# Designing a minibinder against an Rv3235 family protein

The target is an Rv3235 family protein from Nocardiaceae; the sequence shown may be one domain of it.

Target sequence: MTPGERQASDDAQRGAEHALRLILEVLDRRRATARLGGLFTPTVVESLKTLVNSQPPGQSLGTASLRRVHVSRCAKNSAEVFGTYARGPRIFAVAARLEYRKTARHSGWTVTSVRIR

Starting binder, 63 residues: MKTREEYEKEYEEEEEKVDKLFDELADAVENGEEEEFWKENPNFGKYYFEEVEKLEKILEKLR

Computed backbone of the complex, before any changes:
């Protein structure tokens, strides 16, 4: 792996970790979906709203804490990731797809798909 | 040409496939077997996201 490829993969890893922590904050109602900015597509924001309103699995066990992020595929402008998080004694999974995007105000990784159990 | 009802059935069937794939990983995670899962299923991520893309394409037809 070249230095440039290692840096791109490390950037995707850090971007995914950041995005997943924000998702967990939203699920725990510590962050409003309005405070997500351009880091998530509107489709994903709507999915998160629905999940919050239907009570995420294990919410009564306590605050979600991100454990691991596994980058299963990293391409130039996209990353496919799987994460794990804990609530008390239980471990849960999250899957996400991120795409690198440039907008008038921001450039960076945007979450374009999410699934949580 | 497919009807809306046919696309809705396809969406439900494809969503079940995506859920089943995700549950395989989620079950391994819950049982503390996630490292073994990835070792034994190195292409799982590719398969999972290929099905997600199919699901998204069906959703586009329903809009």
């Amino acid at each position: 792996m070249t230095p440039g490829e290692r840096q791109a993969s490390d950037d995707a890893q850090r971007g995914a970790e950041h995005a997943l922590r924000l998702i967990l904050e939203v699920l725990d109602r510590r962050r409003a979906t309005a405070r997500l900015g351009g880091l998530f597509t509107p489709t994903v924001v709507e999915s998160l709203k629905t999940l919050v309103n239907s009570q995420p699995p294990g919410q009564s066990l306590g605050t979600a804490s991100l454990r691991r992020v596994h980058v299963s595929r990293c391409a130039k402008n996209s990353a496919e990731v799987f994460g794990t998080y804990a609530r008390g004694p239980r471990i849960f999974a999250v899957a996400a797809r991120l795409e690198y995007r440039k907008t008038a105000r921001h450039s960076g990784w945007t979450v374009t798909s999410v699934r949580i159990r | 040409m497919k009807t809306r009802e046919e696309y809705e059935k396809e969406y439900e069937e494809e969503e079940e496939k995506v859920d089943k794939l995700f549950d395989e990983l989620a079950d391994a995670v819950e049982n503390g077997e996630e490292e073994e899962f990835w070792k034994e299923n190195p292409n799982f991520g590719k398969y999972y996201f290929e099905e997600v893309e199919k699901l998204e394409k069906i959703l586009e037809k329903l809009r």

The structures are computed models, and every verdict below comes from predicted interface scores, not from measured affinities.

## Round 1: F22H

Phe22 sits on the binder's helix 1. In the starting design, the first reference, its ring packs against a broad stretch of the target: Ala93, Val94, Ala95, Arg115, Ile116 and Arg117. The mutation replaces it with histidine, which is smaller and more polar.

The variant is a better predicted binder and becomes the reference. His22 keeps packing on the target's Ala93, Val94 and Arg117, and its side chain adds a hydrogen bond to the backbone of Ala93. Elsewhere, the binder's Glu30 now packs on Arg90 and Ile91, and its Glu56 hydrogen-bonds to Ser113. A likely reason is that the new polar contact repays the lost greasy surface.

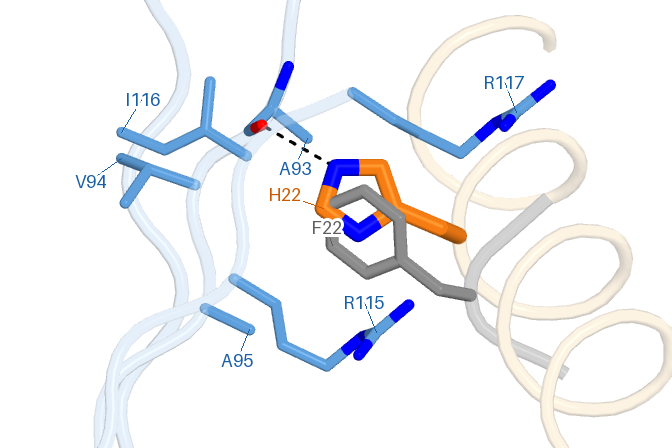
Close-up of F22H, with the old side chain in gray, the new one in orange and the target's Ala93, Val94, Ala95, Arg115, Ile116 and Arg117 in blue. The close-ups each come from a single predicted structure, whose polar contacts are dashed; the text follows the consensus of the predictions, so the two can differ.

## Round 2: K46V

Lys46 lies on helix 3 and makes no steady contact with the target. The mutation swaps its charged chain for a short, greasy valine.

Predicted affinity falls, and the reference keeps Lys46. Val46 makes no steady contact either, so the contacts do not explain the loss.

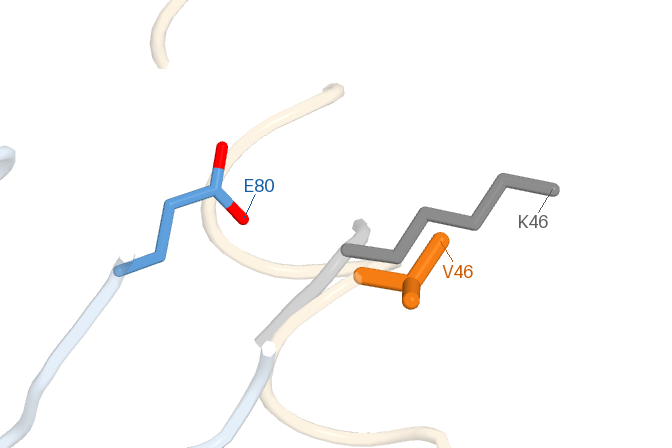
Close-up of K46V, with the target's Glu80 drawn.

## Round 3: L25F

Leu25, on helix 1, packs on the target's Phe82 and Ala93. The mutation puts a larger, aromatic side chain in its place.

The result is a predicted gain, and Phe25 joins His22 in the reference. The new ring still covers Phe82 and Ala93 and also reaches Thr84, while the binder's Glu30 no longer packs on Ile91. The extra size probably helps by covering more of the target's surface around Phe82.

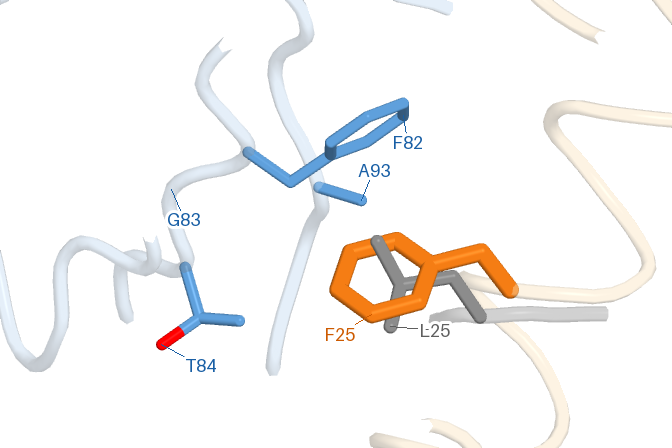
Close-up of L25F, with the target's Phe82, Gly83, Thr84 and Ala93 drawn.

## Round 4: W38D and F49Y

Two aromatic residues change together. Trp38, on helix 2, packs on the target's His70, Ser72 and Phe82. Phe49, on helix 3, packs on Glu80, Phe82, Ala95, Ala96 and Arg97. The first becomes a short acid; the second keeps its ring and gains a hydroxyl.

The pair is predicted to be very harmful, and the reference is unchanged. The model cannot place this variant with confidence, so no new contacts can be read from it. Putting a charge where Trp38 covers Phe82 is a plausible cause, but this round does not separate the two mutations.

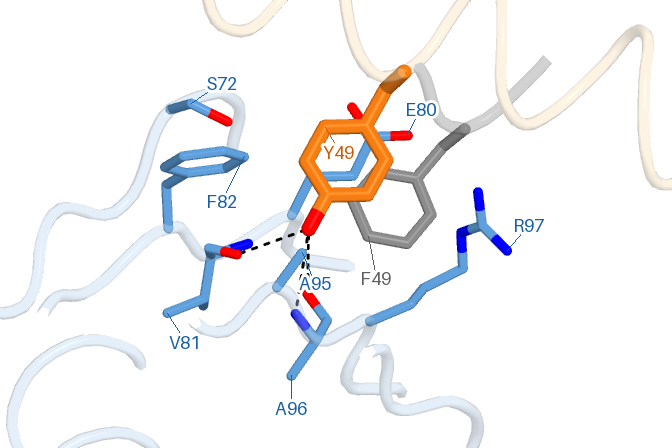
Close-up of F49Y, with the target's Ser72, Glu80, Val81, Phe82, Ala95, Ala96 and Arg97 drawn.

## Round 5: D19E and E56M

Asp19, on helix 1, forms salt bridges with the target's Arg115 and Arg117 and also packs on Arg117. Glu56, on helix 3, forms a salt bridge with Arg97. One mutation lengthens an acid by a single carbon; the other replaces an acid with an uncharged side chain.

Predicted affinity falls sharply, and both mutations are dropped. Neither Glu19 nor Met56 holds a steady contact. The binder's Glu15 picks up a salt bridge with Arg115, but His22 loses its hydrogen bond to the backbone of Ala93. The loss of charge pairing with the target's arginines probably matters, though the share of each mutation is unknown.

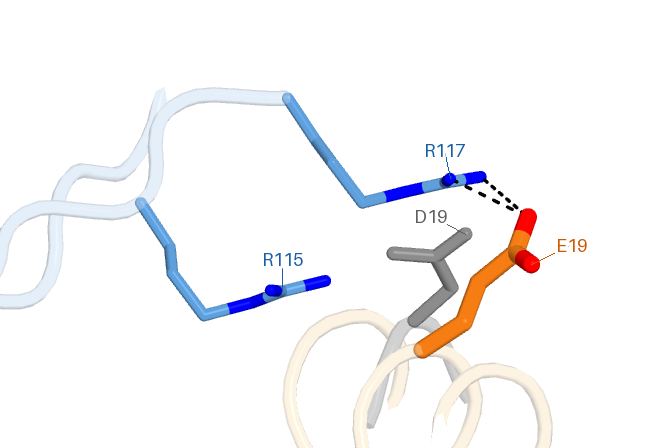
Close-up of D19E, with the target's Arg115 and Arg117 drawn.

## Round 6: F25Y and E53I

Phe25 packs on the target's Phe82, Thr84 and Ala93. Glu53, on helix 3, makes only slight contact with Arg97. Here Phe25 gains a hydroxyl as tyrosine, and Glu53 becomes a greasy isoleucine.

This is a much poorer predicted binder, so Phe25 and Glu53 stay. The whole binder shifts on the target. Tyr25 packs on Thr84 and Ile91 but no longer on Phe82 or Ala93, and Ile53 has no steady contact. Asp19 loses its salt bridge with Arg115, while Glu15 gains one with Arg117. The added hydroxyl may suit the greasy surface at Phe82 poorly, but the paired mutation and the shift leave that open.

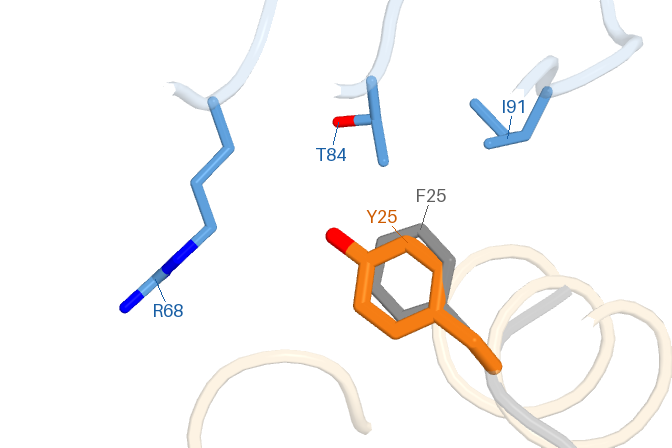
Close-up of F25Y, with the old binder laid onto the new pose and the target's Arg68, Thr84 and Ile91 drawn.

## Round 7: E30I and G45V

Glu30, on helix 1, forms a salt bridge with the target's Arg90. Gly45, at the start of helix 3, makes faint contact with Ser72, Glu80 and Phe82. Both positions receive branched, greasy side chains.

The change is a predicted loss, and the reference stands. Val45 does pack on Ser72, Glu80 and Phe82, but Ile30 has no steady contact and the binder's Trp38 stops packing on Ser72. Ile30 cannot pair with the charge on Arg90, which may outweigh what Val45 gains.

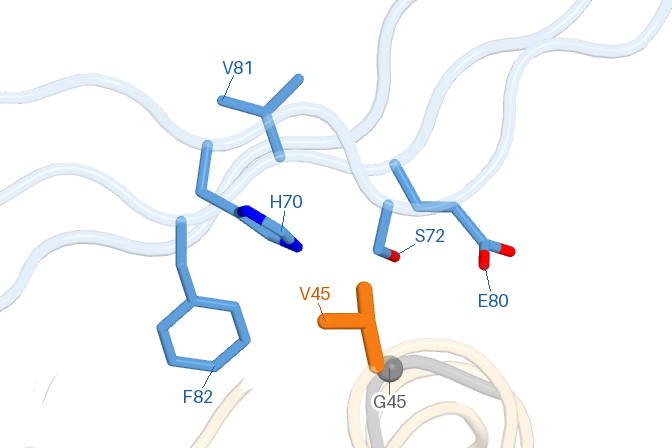
Close-up of G45V, with the target's His70, Ser72, Glu80, Val81 and Phe82 drawn.

## Round 8: E35K

Glu35, on helix 2, forms a salt bridge with the target's Arg68. The mutation reverses its charge.

It is predicted to be harmless: the variant scores about level with the reference, which keeps Glu35. Lys35 now places a positive charge near the positive Arg68. That this costs so little suggests the original salt bridge adds little to the prediction.

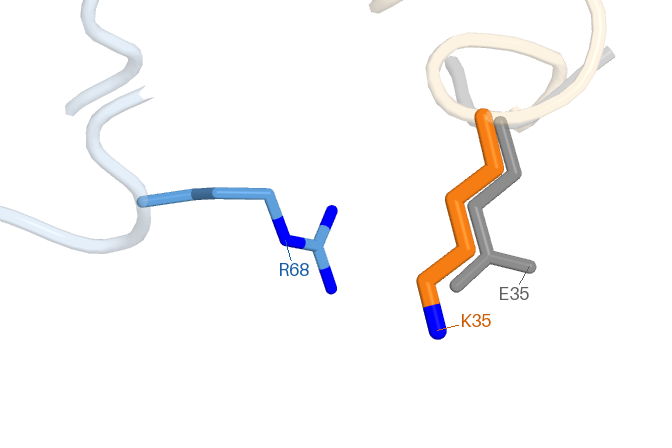
Close-up of E35K, with the target's Arg68 drawn.

## Round 9: F25D and E34N

Phe25 again packs on the target's Phe82, Thr84 and Ala93. Glu34, on helix 2, lies loosely against Arg68 and Thr84. The first mutation trades a large ring for a small acid; the second removes a negative charge.

Predicted affinity drops heavily, and neither mutation is kept. The model gives no trustworthy placement, so the new side chains' contacts are unknown. A charged Asp25 is a poor match for Phe82 and Ala93, which probably contributes, but E34N is not tested apart from it.

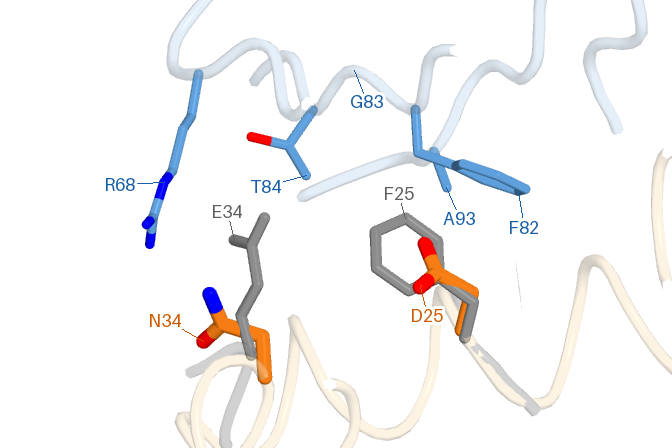
Close-up of F25D and E34N, with the variant laid onto the earlier design's pose and the target's Arg68, Phe82, Gly83, Thr84 and Ala93 drawn.

## Round 10: V52L and E53S

These neighbors sit on helix 3. Val52 lies lightly against the target's Arg97, Ser113 and Arg115, and Glu53 only grazes Arg97. Val52 becomes the longer leucine, and Glu53 the small, polar serine.

Together they make a better predicted binder, and both enter the reference beside His22 and Phe25. Leu52 packs on Arg115, Ser53 hydrogen-bonds to Arg97, and the binder's Glu15 gains a salt bridge with Arg115. Val29 stops packing on Ile91. Leucine's extra length may account for the firmer packing, but the gain belongs to the pair.

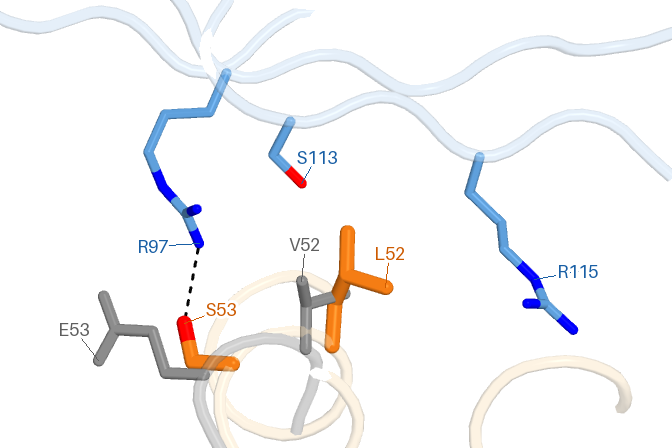
Close-up of V52L and E53S, with the target's Arg97, Ser113 and Arg115 drawn.

## Round 11: W38E

Trp38 packs on the target's His70, Ser72 and Phe82. This time it changes alone, to glutamate.

The variant is a poorer predicted binder, and Trp38 remains in the reference. Glu38 forms a salt bridge with Arg68, the binder's Glu34 packs on Arg68, and the backbone of Phe49 hydrogen-bonds to Arg97. These gains apparently do not replace the broad aromatic cover over Phe82.

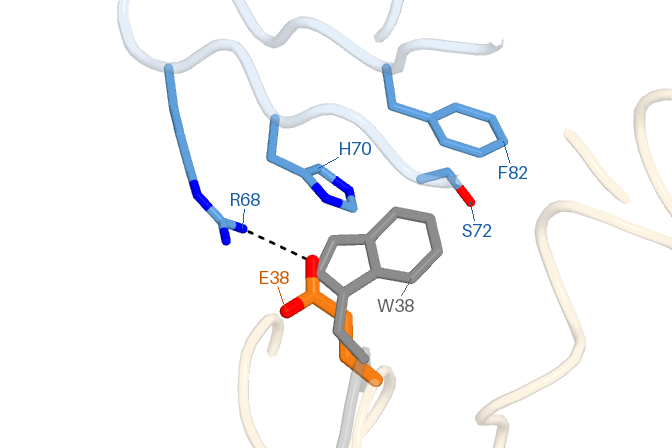
Close-up of W38E, with the target's Arg68, His70, Ser72 and Phe82 drawn.

## Round 12: E30L and E56M

In the reference, Glu30 packs on and forms a salt bridge with the target's Arg90, and its side chain hydrogen-bonds to the backbone of Ile91. Glu56 forms a salt bridge with Arg97 and a hydrogen bond to Ser113. Both acids become uncharged, greasy residues.

The pair is predicted to be harmful, and both acids are retained. Leu30 and Met56 make no steady contact, and the binder's Asp23 no longer packs on Arg117. Losing two negative charges beside arginines is the likely problem, with the blame not divisible between them.

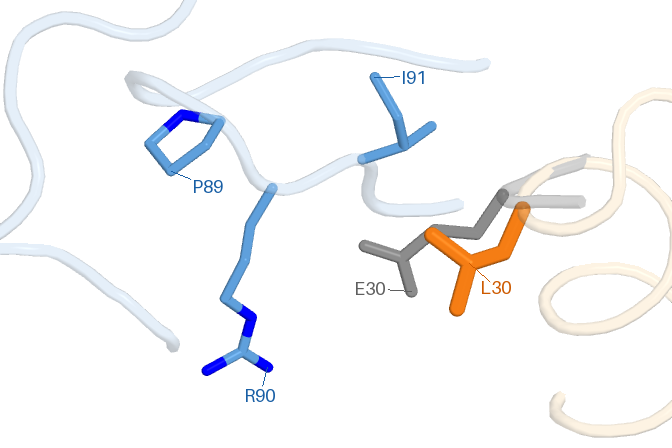
Close-up of E30L, with the target's Pro89, Arg90 and Ile91 drawn.

## Round 13: V18A and F44V

Val18, on helix 1, makes light contact with the target's Arg115. Phe44, on helix 3, packs on Phe82. Both mutations shrink a greasy side chain.

Predicted affinity falls by a large margin, and the reference holds. Ala18 still grazes Arg115, but Val44 loses its steady contact. His22 also stops packing on Val94 and Arg115, and Glu30 on Arg90. Valine is probably too small to cover Phe82 as Phe44 does, though V18A may share in the loss.

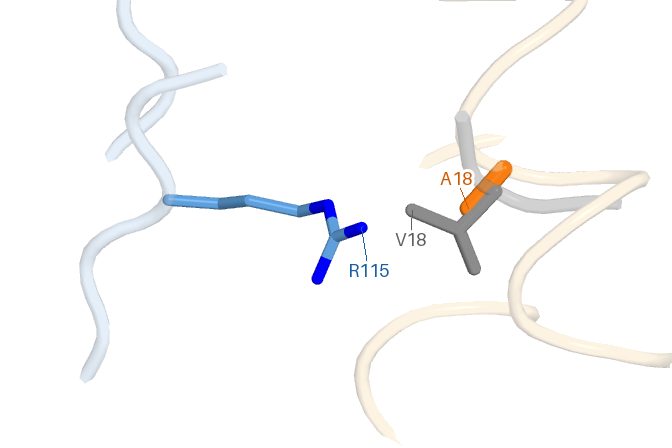
Close-up of V18A, with the target's Arg115 drawn.

## Round 14: E15A and F49W

Glu15, on helix 1, forms a salt bridge with the target's Arg115. Phe49 packs on Glu80, Phe82, Ala95, Ala96 and Arg97. The mutations remove the acid and enlarge the ring.

The outcome is a predicted loss, and neither is adopted. Trp49 keeps all of Phe49's contacts and adds Ser113, whereas Ala15 only skims Arg115. The missing salt bridge is the plainer explanation, but the larger ring is not cleared.

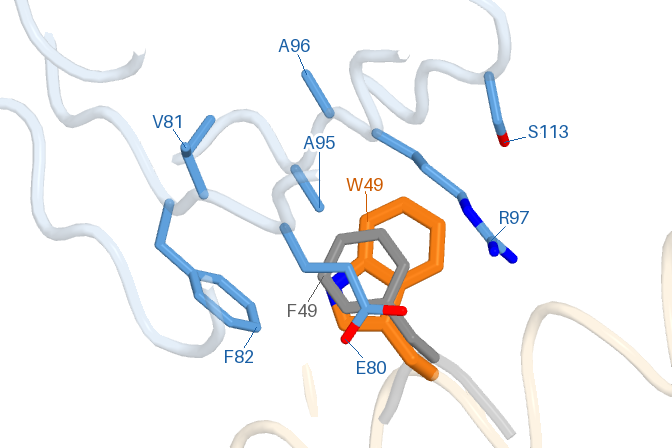
Close-up of F49W, with the target's Glu80, Val81, Phe82, Ala95, Ala96, Arg97 and Ser113 drawn.

## Round 15: E15F and L55F

Glu15 holds its salt bridge with the target's Arg115, and Leu55, on helix 3, touches the same arginine lightly. Both become phenylalanine.

This is a far poorer predicted binder, and the reference is untouched. Phe15 barely meets Arg115, and Phe55 has no steady contact. Asp23 also stops packing on Arg117, Glu30 on Arg90 and Trp38 on Ser72. An uncharged ring cannot replace the salt bridge, which may explain part of the loss.

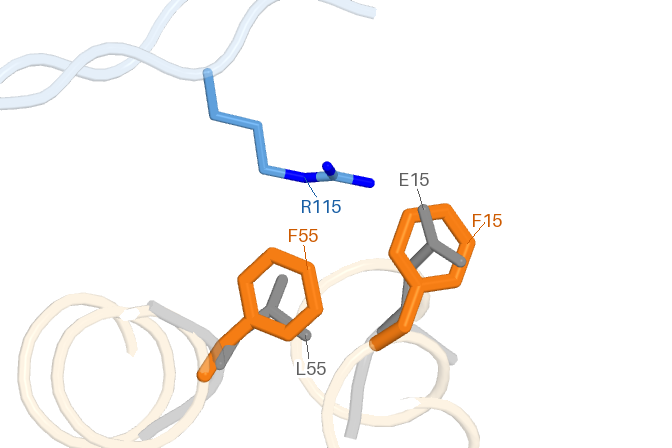
Close-up of E15F and L55F, with the target's Arg115 drawn.

## Round 16: E15D

Glu15 and its salt bridge with the target's Arg115 are tested once more, now with the shorter acid, aspartate.

Predicted affinity stays about the same, so the reference keeps Glu15. Asp15 retains the salt bridge, and its backbone also hydrogen-bonds to Arg115. Keeping the negative charge seems to be enough here.

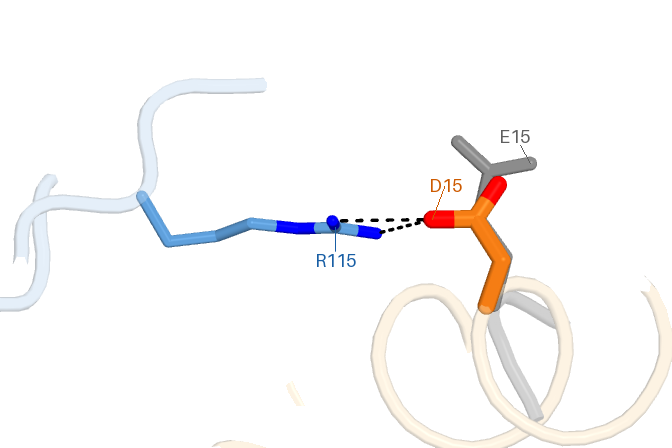
Close-up of E15D, with the target's Arg115 drawn.

## The design that comes out ahead

The best design carries F22H, L25F, V52L and E53S, and is a far better predicted binder than the starting one.

Final sequence: MKTREEYEKEYEEEEEKVDKLHDEFADAVENGEEEEFWKENPNFGKYYFEELSKLEKILEKLR

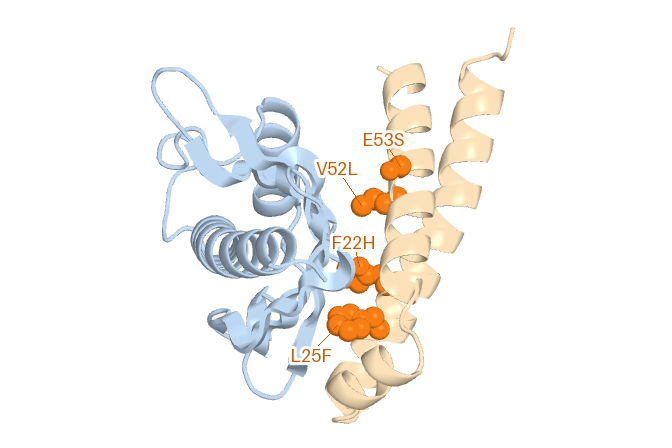
The whole final complex, with the target in pale blue, the binder in pale orange and the side chains that differ from the start as orange spheres.

## What this target wants from a binder

The predictions favor large, greasy side chains over the target's Phe82. Position 25 prefers phenylalanine to leucine, and position 38 prefers tryptophan to glutamate; both comparisons are clean. Phe44 and Phe49 appear to serve the same patch, but their replacements were tried only in pairs.

Around this patch, the target's arginines call for acids. At position 15, glutamate and aspartate do equally well opposite Arg115, while the uncharged replacements came in losing pairs. Asp19, Glu30 and Glu56 are also best kept, with the same caution about pairs. Not every acid matters as much: reversing the charge at position 35 costs almost nothing.

At position 22, histidine is favored for its hydrogen bond to the backbone of Ala93. Leu52 and Ser53 are favored as a pair, near Arg115 and Arg97.

What to avoid is charge over Phe82 and greasy replacements for acids that face arginines. Lys46 is also best left alone, although its contacts do not show why.